A lysine set among the leucines, alanines and valines of a helical stretch stood out at the binding site on the target, a cupin-superfamily mannose-6-phosphate isomerase from Sphingomonadaceae. Variants of a 92-residue minibinder against this site were each compared with the parent, the best design up to that point. All structures and effects on binding were predicted by computation, and none was measured experimentally.

Target sequence: MAIFNKDMIDLANRNTLWQKEVYRDRKIQIVLMSIPAGEEIGMETHPADQTTFIVSGEAQVVIDGHSTKAGANHMVVVPKGSQHNVINKGSGDLKLFSVYAPPAEPEGAAFKTKEEAEEAEKGLLSKAADKVKEAVGR

Starting binder: GKKTKKELRELMKANKQTMKELKEFRDEVKEYIVIKKAQHKEAEEADDAEAAEEAWSPADAREMKEILRAIRQMYINAEGAYRKARKELKAL

Folding the sequences together gives this model.
């Protein structure tokens, strides 16, 4: 049995991918993100409680219309179902990791850019829709 | 700028329609899974391991789980957008 025991500061700082899953089981998911200067995750909601730890950089975190600043070593809790966004307010890459309970992001996510992540989801759903409708006759 | 009442009503209508379509798609995916699992079971009962795997494999199960997850997220996003537009319309 392998134990997940990682230096998360090191992992997040070395991560260059927009989104990278590093742990998953039935109950939780841990995802690294690197958000380029001038960019943001975008407004979203998850059917999961989310804890986000800022490793380096400066973020503006918006939760249900309320805004707060978060720099290195800050942790922000996003309750299940809350609308939220994470905006890079610094001049370099914003490095963070999030823990979702239960898992809320694609299994095995490893997306180099925000656009790559968005395209993968669109492609998955489009392909599945065609296959599913053909099989059920609709 | 600020959205007009007409724009807010159109956003609400579009997101409500999206929610309806996503529920229908979720139900279709669930039906697909039932059909493929039934085909798998028939092939197993006929002692045809190759046909059973072709009908429903572990990879197929993982794929459909990801589809259901994506549908759920899109539904939540549309519901959030709907509620946000409704709140803004009420404030006008």
């Amino acid at each position: 049995m392998a134990i997940f025991n990682k230096d998360m500061i090191d992992l997040a700082n070395r991560n260059t991918l927009w989104q990278k899953e590093v742990y998953r089981d039935r109950k939780i998911q841990i995802v690294l993100m690197s958000i380029p200067a001038g960019e943001e995750i975008g407004m979203e909601t998850h059917p999961a409680d989310q804890t986000t730890f800022i490793v380096s950089g400066e973020a503006q975190v918006v939760i249900d219309g309320h805004s707060t600043k978060a720099g290195a070593n800050h942790m922000v809790v996003v309750p299940k179902g809350s609308q939220h966004n994470v905006i890079n307010k610094g001049s370099g890459d914003l490095k963070l990791f999030s823990v979702y309970a239960p898992p809320a992001e694609p299994e095995g996510a490893a997306f180099k850019t925000k656009e790559e992540a968005e395209e993968a989801e669109k492609g998955l759903l489009s392909k599945a829709a065609d296959k599913v409708k053909e099989a059920v006759g609709r | 700028g600020k959205k007009t009442k007409k724009e807010l009503r159109e956003l609400m209508k579009a997101n409500k329609q999206t929610m309806k379509e996503l529920k229908e798609f979720r139900d279709e995916v669930k039906e697909y899974i039932v059909i493929k699992k039934a085909q798998h079971k028939e092939a197993e009962e006929a002692d045809d391991a190759e046909a059973a795997e072709e009908a429903w494999s572990p990879a197929d199960a993982r794929e459909m789980k990801e589809i259901l997850r994506a549908i759920r997220q899109m539904y939540i996003n549309a519901e959030g957008a709907y509620r946000k537009a409704r709140k803004e319309l009420k404030a006008l």

In the starting model, that lysine, target K131, formed a salt bridge with binder E63. Helix 1 of the binder lay against the target's helical surface from A128 to V136. Helix 3 covered target E121, L124 and L125 and reached the loops around target T45 and P106.

## Variant 1: A81I

The A81I change in helix 3 left the ranking about where it was. Neither alanine nor the larger isoleucine made a lasting contact with the target, so the added hydrophobic surface apparently had nothing to cover. Elsewhere, binder R72 lost its packing against target P47. The change was not kept.

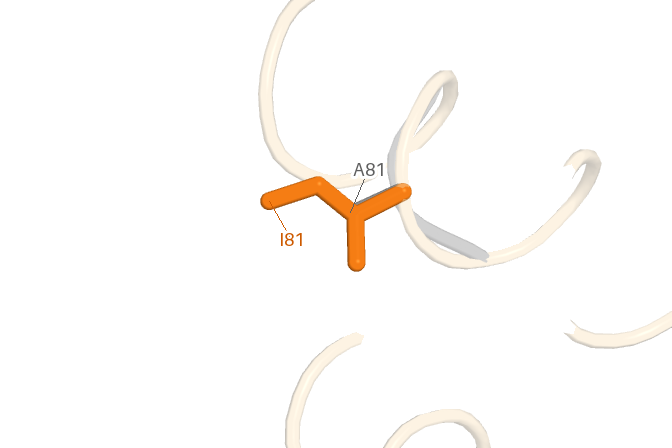
A81I with the old binder overlaid on the new pose, the old side chain gray and the new one orange; target residues, blue in close-ups, are too distant to appear here. Here and below, any dashes link polar atoms that lie close in one sampled model; the description keeps to bonds found in a majority of the models.

## Variant 2: F25S

With F25S in helix 1, the binder was predicted to bind more weakly, and phenylalanine was retained. Its ring had rested on target A128, A129 and V132, whereas the serine variant could not be placed reliably on the target. A small polar side chain probably could not replace the ring's cover of this nonpolar patch.

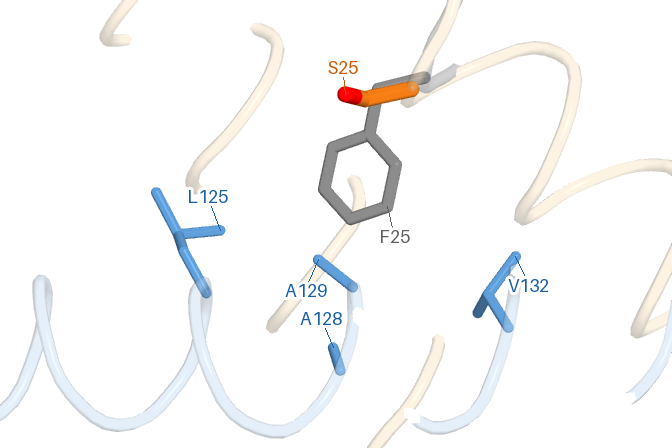
F25S overlaid on the parent's pose, with target L125, A128, A129 and V132.

## Variant 3: E31F

E31F, also in helix 1, ranked lower than the parent and was dropped. The glutamate had packed against target V136. Although phenylalanine is chemically a reasonable partner for valine, the variant gave no dependable binding pose, leaving no new contacts to explain the decline.

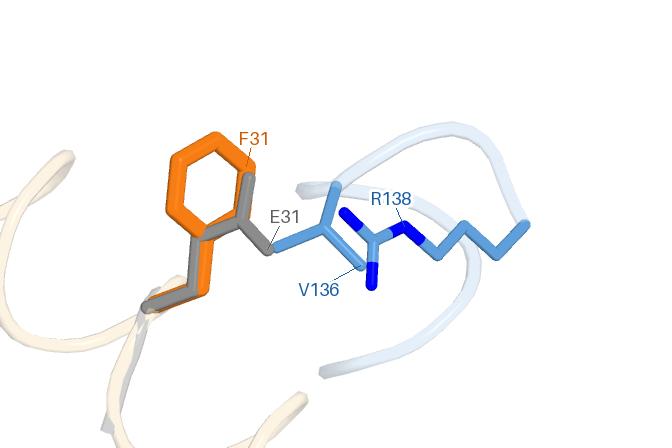
E31F overlaid on the parent's pose, beside target V136 and R138.

## Variant 4: E31W

Tryptophan at the same position, E31W, weakened predicted binding. Where glutamate had lain against target V136, the placement of the new ring was uncertain, as was that of the whole binder. The starting design thus tolerated neither aromatic replacement, for reasons the contacts did not reveal, and it remained the parent.

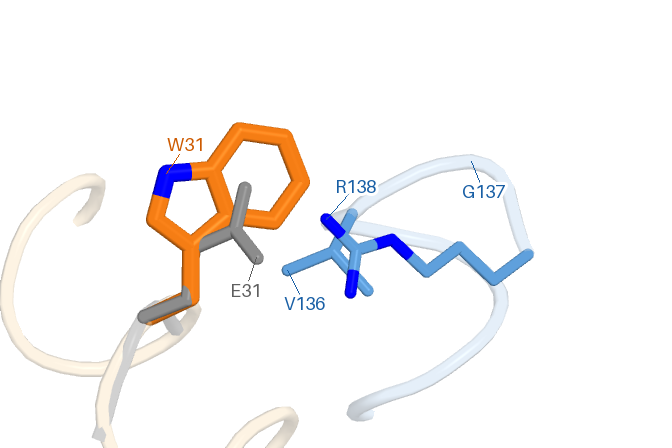
E31W overlaid on the parent's pose, with target V136, G137 and R138.

## Variant 5: E63Y

The helix 3 variant E63Y ranked level with the parent and was not carried forward. The salt bridge to target K131 gave way to glancing contacts with target L124, K127 and A128. Binder F25 and E66 gained packing on target L125 and L124, respectively, while binder R72 lost target P47. Either the salt bridge contributed little or the new packing made up for it.

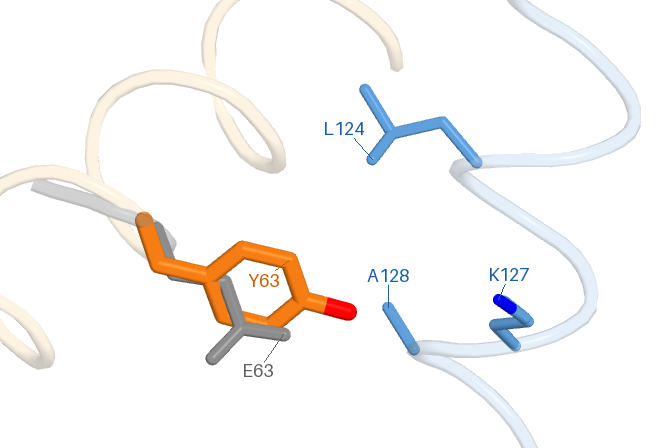
E63Y near target L124, K127 and A128, with the old binder overlaid on the new pose.

## Variant 6: M74R

M74R in helix 3 was predicted to bind more tightly. Methionine had packed against target L125; arginine preserved that contact and added a salt bridge to target E121. Its long aliphatic stem and charged tip probably suited a spot where a leucine adjoined an acid. The gain came although binder V29 and R72 lost contact with target V132 and P47, respectively. This variant became the parent.

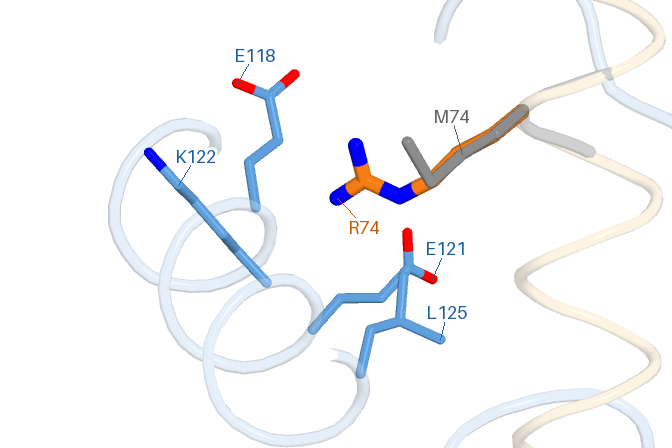
M74R among target E118, E121, K122 and L125, with the old binder overlaid on the new pose.

## Variant 7: I76S

Adding I76S in helix 3 raised the ranking, and the change was kept. Both isoleucine and serine packed against target T45. Elsewhere, binder E28 gained packing on target V132 and binder E63 a salt bridge to target K127, while binder I67 and Q73 lost their respective contacts with target L125 and E44. The benefit may have come from this wider adjustment, since the local contact did not explain it.

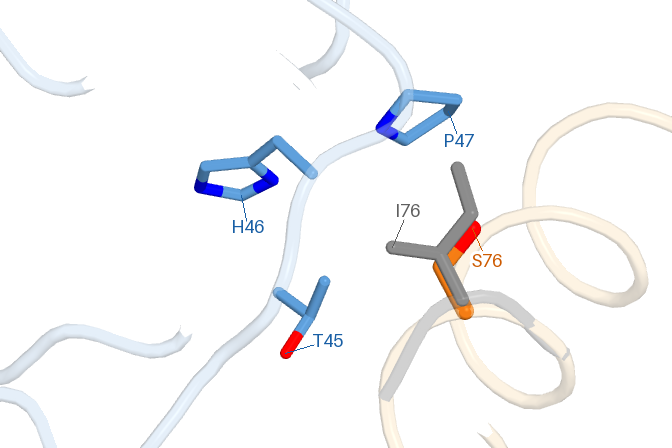
I76S beside target T45, H46 and P47, with the old binder overlaid on the new pose.

## Variant 8: K84M

K84M, toward the end of helix 3, ranked higher and was carried forward. Lysine had only grazed target Q83, whereas methionine settled against both D64 and Q83 in the target's loops. An uncharged side chain is less costly to withdraw from water than lysine, which may have helped it lie against this polar edge.

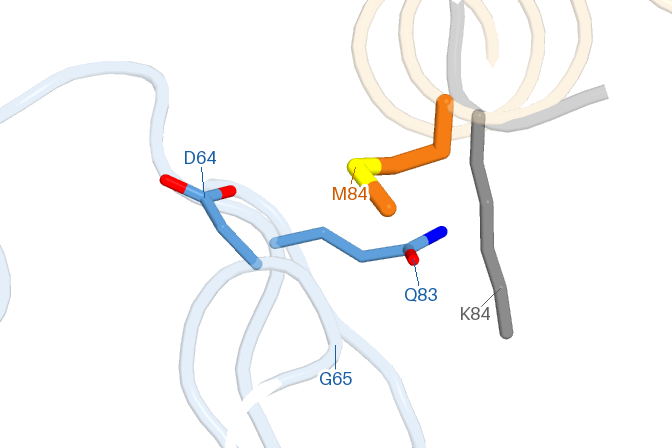
K84M with target D64, G65 and Q83.

## Variant 9: I67V

Predicted binding tightened with I67V in helix 3, and this variant became the parent. Valine, one carbon smaller, maintained the packing on target L124 and A128. Nearby, binder R69 gained a hydrogen bond to the backbone of target A104 and a salt bridge to target E121. The smaller side chain plausibly let the helix sit in a way that favored these polar contacts.

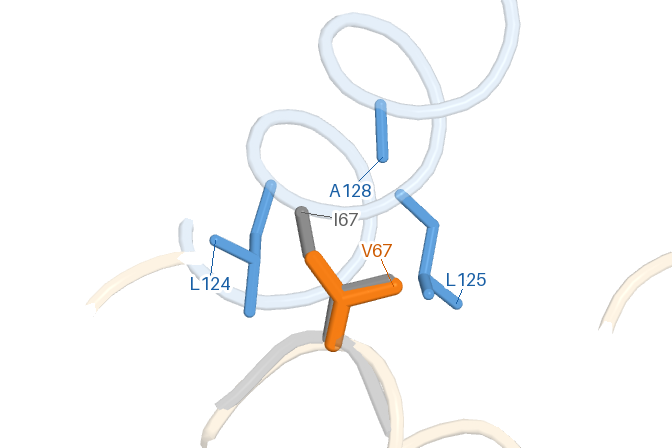
I67V with target L124, L125 and A128.

## Variant 10: S76F

S76F made no appreciable difference to the ranking, so serine stayed. In this parent, serine only brushed target T45, H46 and P47. Phenylalanine packed against these and target K80, but binder R72 also came near the like charge of K80, possibly offsetting the packing. Tolerance of so large a ring argued against size alone as the reason for the earlier I76S result.

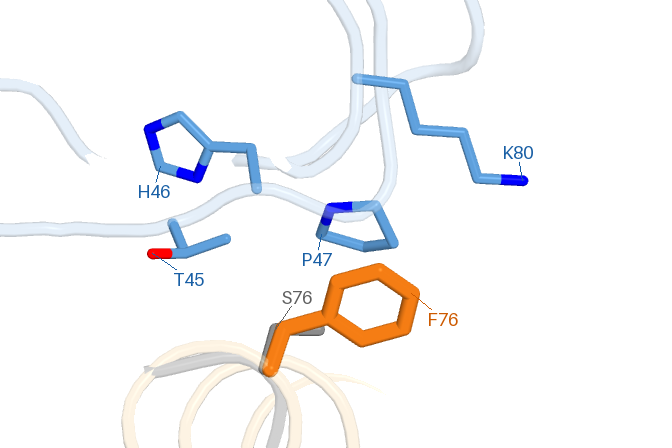
S76F with target T45, H46, P47 and K80.

## Variant 11: E31Y

The E31Y variant ranked about the same as the parent and was not adopted. Tyrosine packed on target V136, as glutamate had, so position 31 did not exclude aromatic rings in general. Phenylalanine and tryptophan had been tested on the starting design, and the contrast could reflect either the changes accumulated since then or tyrosine itself.

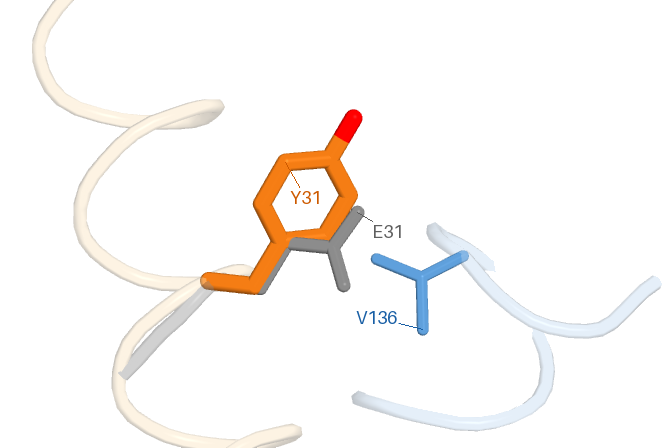
E31Y beside target V136.

## Variant 12: R72M

Predicted binding was essentially unchanged by R72M in helix 3. Arginine had lain against target P47, while methionine found no consistent partner, suggesting that this contact contributed little. The parent kept R72.

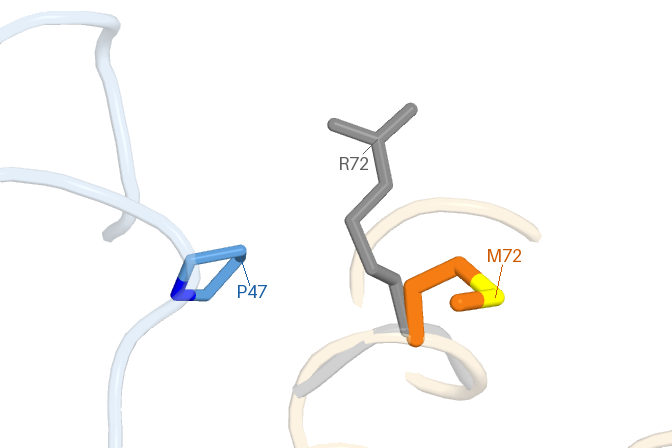
R72M beside target P47.

## Variant 13: E66F

E66F in helix 3 ranked far lower and was rejected. Glutamate had packed against target E107 and hydrogen-bonded to its backbone, despite their like charges. Phenylalanine, whose side chain cannot form that bond, lay on target P106 instead. Binder E63 also lost its salt bridge to target K127, and binder R69 its packing on target E105 and P106. The large decline probably reflected disruption of this whole group of contacts.

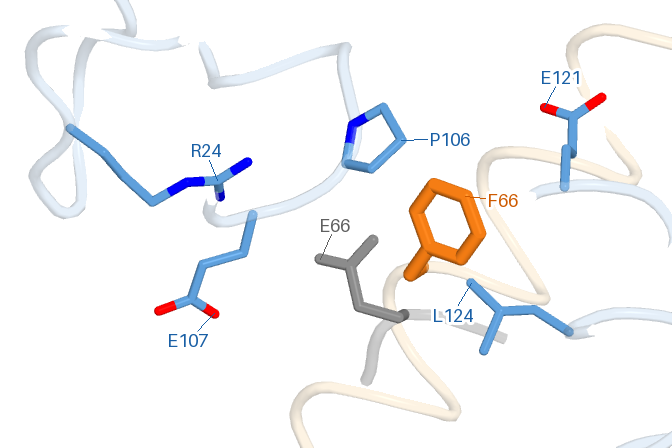
E66F with target R24, P106, E107, E121 and L124.

## Variant 14: A81K

A81K ranked on a par with the parent and was set aside. Lysine, like alanine, only skimmed target Q83, and new packing of binder S76 against target T45 brought no evident benefit. Together with A81I, this suggested that position 81 was too peripheral for bulk or positive charge to matter much.

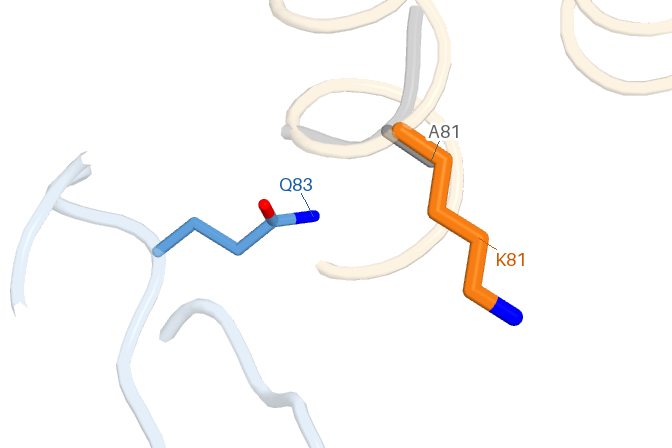
A81K near target Q83.

## Variant 15: M64A

Shortening a helix 3 side chain with M64A left predicted binding much the same. Methionine's faint contacts with target A128 and K131 disappeared, and binder E63 gained packing against target K127. The methionine appeared to add little to the interface, but it was retained because removing it offered no advantage.

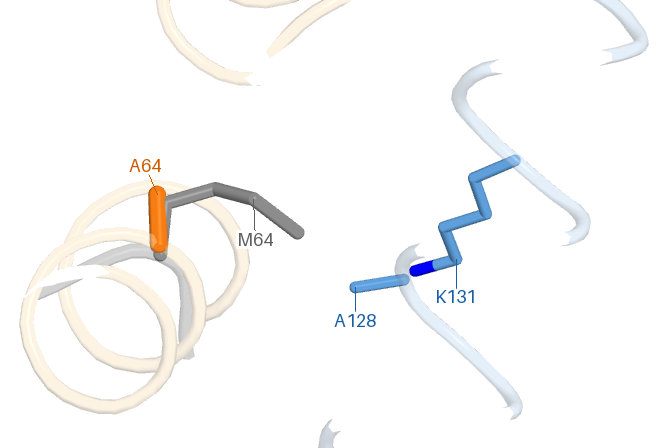
M64A with target A128 and K131.

## Variant 16: R72E

The charge reversal R72E did not appreciably move the ranking and was not kept. Glutamate packed on target P47 just as arginine had. With positive, neutral and negative side chains faring alike, charge at binder position 72 seemed unimportant in this parent.

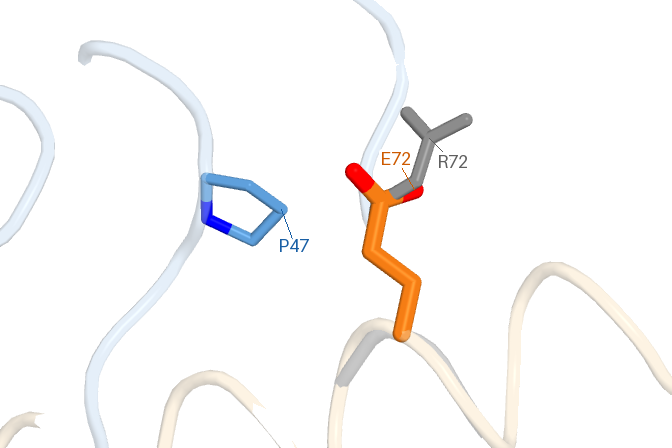
R72E beside target P47.

## Variant 17: Y32F

Y32F in helix 1 was predicted to bind about as tightly as the parent. Both rings packed against target K131, V132 and A135, implying that the ring supplied the contact and the hydroxyl was dispensable. Tyrosine remained in place.

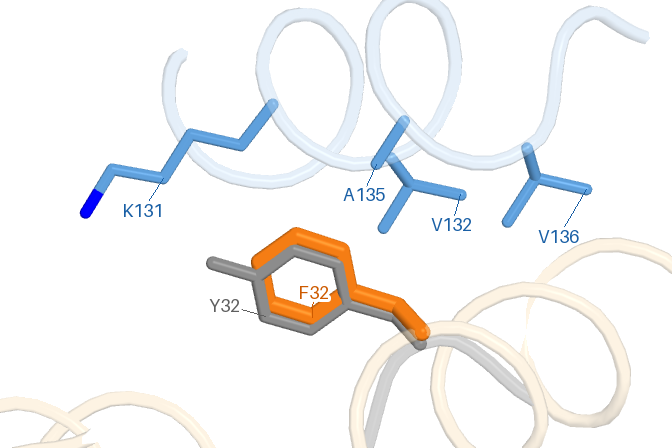
Y32F with target K131, V132, A135 and V136.

## Variant 18: V29I

The ranking held steady with V29I in helix 1, and valine was retained. Both branched side chains rested on target V132. The extra carbon reached no new partner, consistent with either residue being adequate for this nonpolar contact.

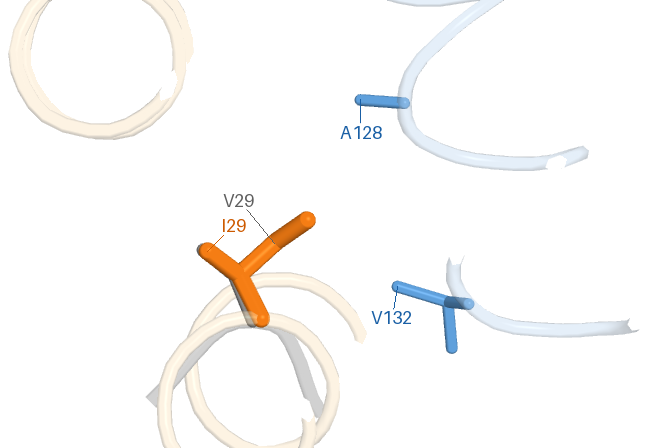
V29I with target A128 and V132.

## Variant 19: M84H

M84H ranked alongside the parent and did not replace it. Histidine preserved methionine's packing against target Q83 but lost that against target D64. The earlier benefit of K84M therefore probably owed more to firmer contact with target Q83, or to removal of the lysine, than to contact with target D64.

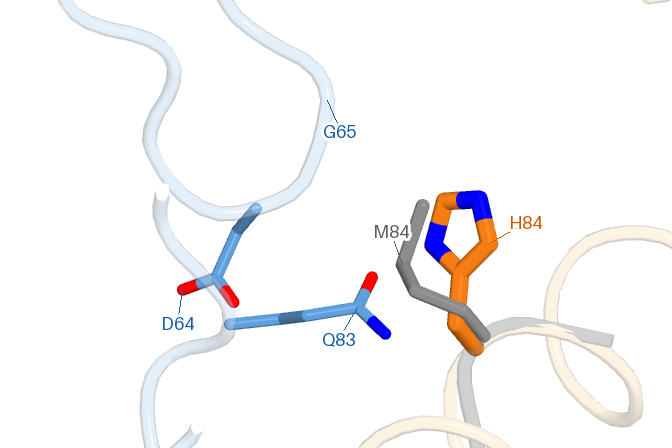
M84H with target D64, G65 and Q83.

## Final design and preferences of the site

The best design was variant 9, which combined M74R, I76S, K84M and I67V, all in helix 3. It ranked far higher than the starting binder, and its interface was predicted with confidence.

Final binder: GKKTKKELRELMKANKQTMKELKEFRDEVKEYIVIKKAQHKEAEEADDAEAAEEAWSPADAREMKEVLRAIRQRYSNAEGAYRMARKELKAL

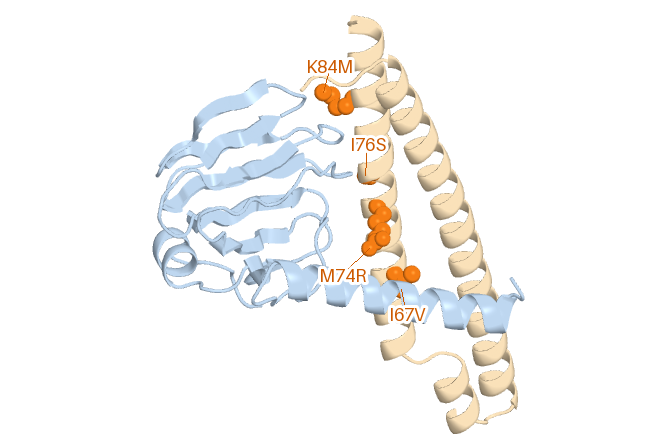
The whole final complex, with the target pale blue, the binder pale orange and the side chains that differ from the start as orange spheres.

On the target's helical surface, the predictions favored nonpolar cover. Binder F25 supplied a ring over target A128 and A129, while tyrosine or phenylalanine at binder position 32 and valine or isoleucine at 29 served around target V132. At binder position 67, valine was preferred to isoleucine against target L124 and A128. Where this surface met target E121, arginine at binder position 74 provided a salt bridge while still packing on target L125.

Along the target's loops, the favored design relied largely on polar side chains that bonded to backbone: binder E66 to target E107, binder R69 to target A104, and binder Q73 and N77 to target T45. Of these, only E66 was tested directly. Salt bridges also linked binder E63 to target K127 and K131, binder K65 to target E107, and binder R69 to target E121, although E63 had been replaceable in the starting design. Methionine or histidine suited binder position 84 beside target Q83. At binder position 76, serine ranked above isoleucine and about level with phenylalanine.

The predictions argued most strongly against replacing binder E66 with a nonpolar ring. They also disfavored serine at binder position 25 and, at least in the starting design, phenylalanine or tryptophan at 31. The changes tried at binder positions 64, 72 and 81 made little difference to predicted binding.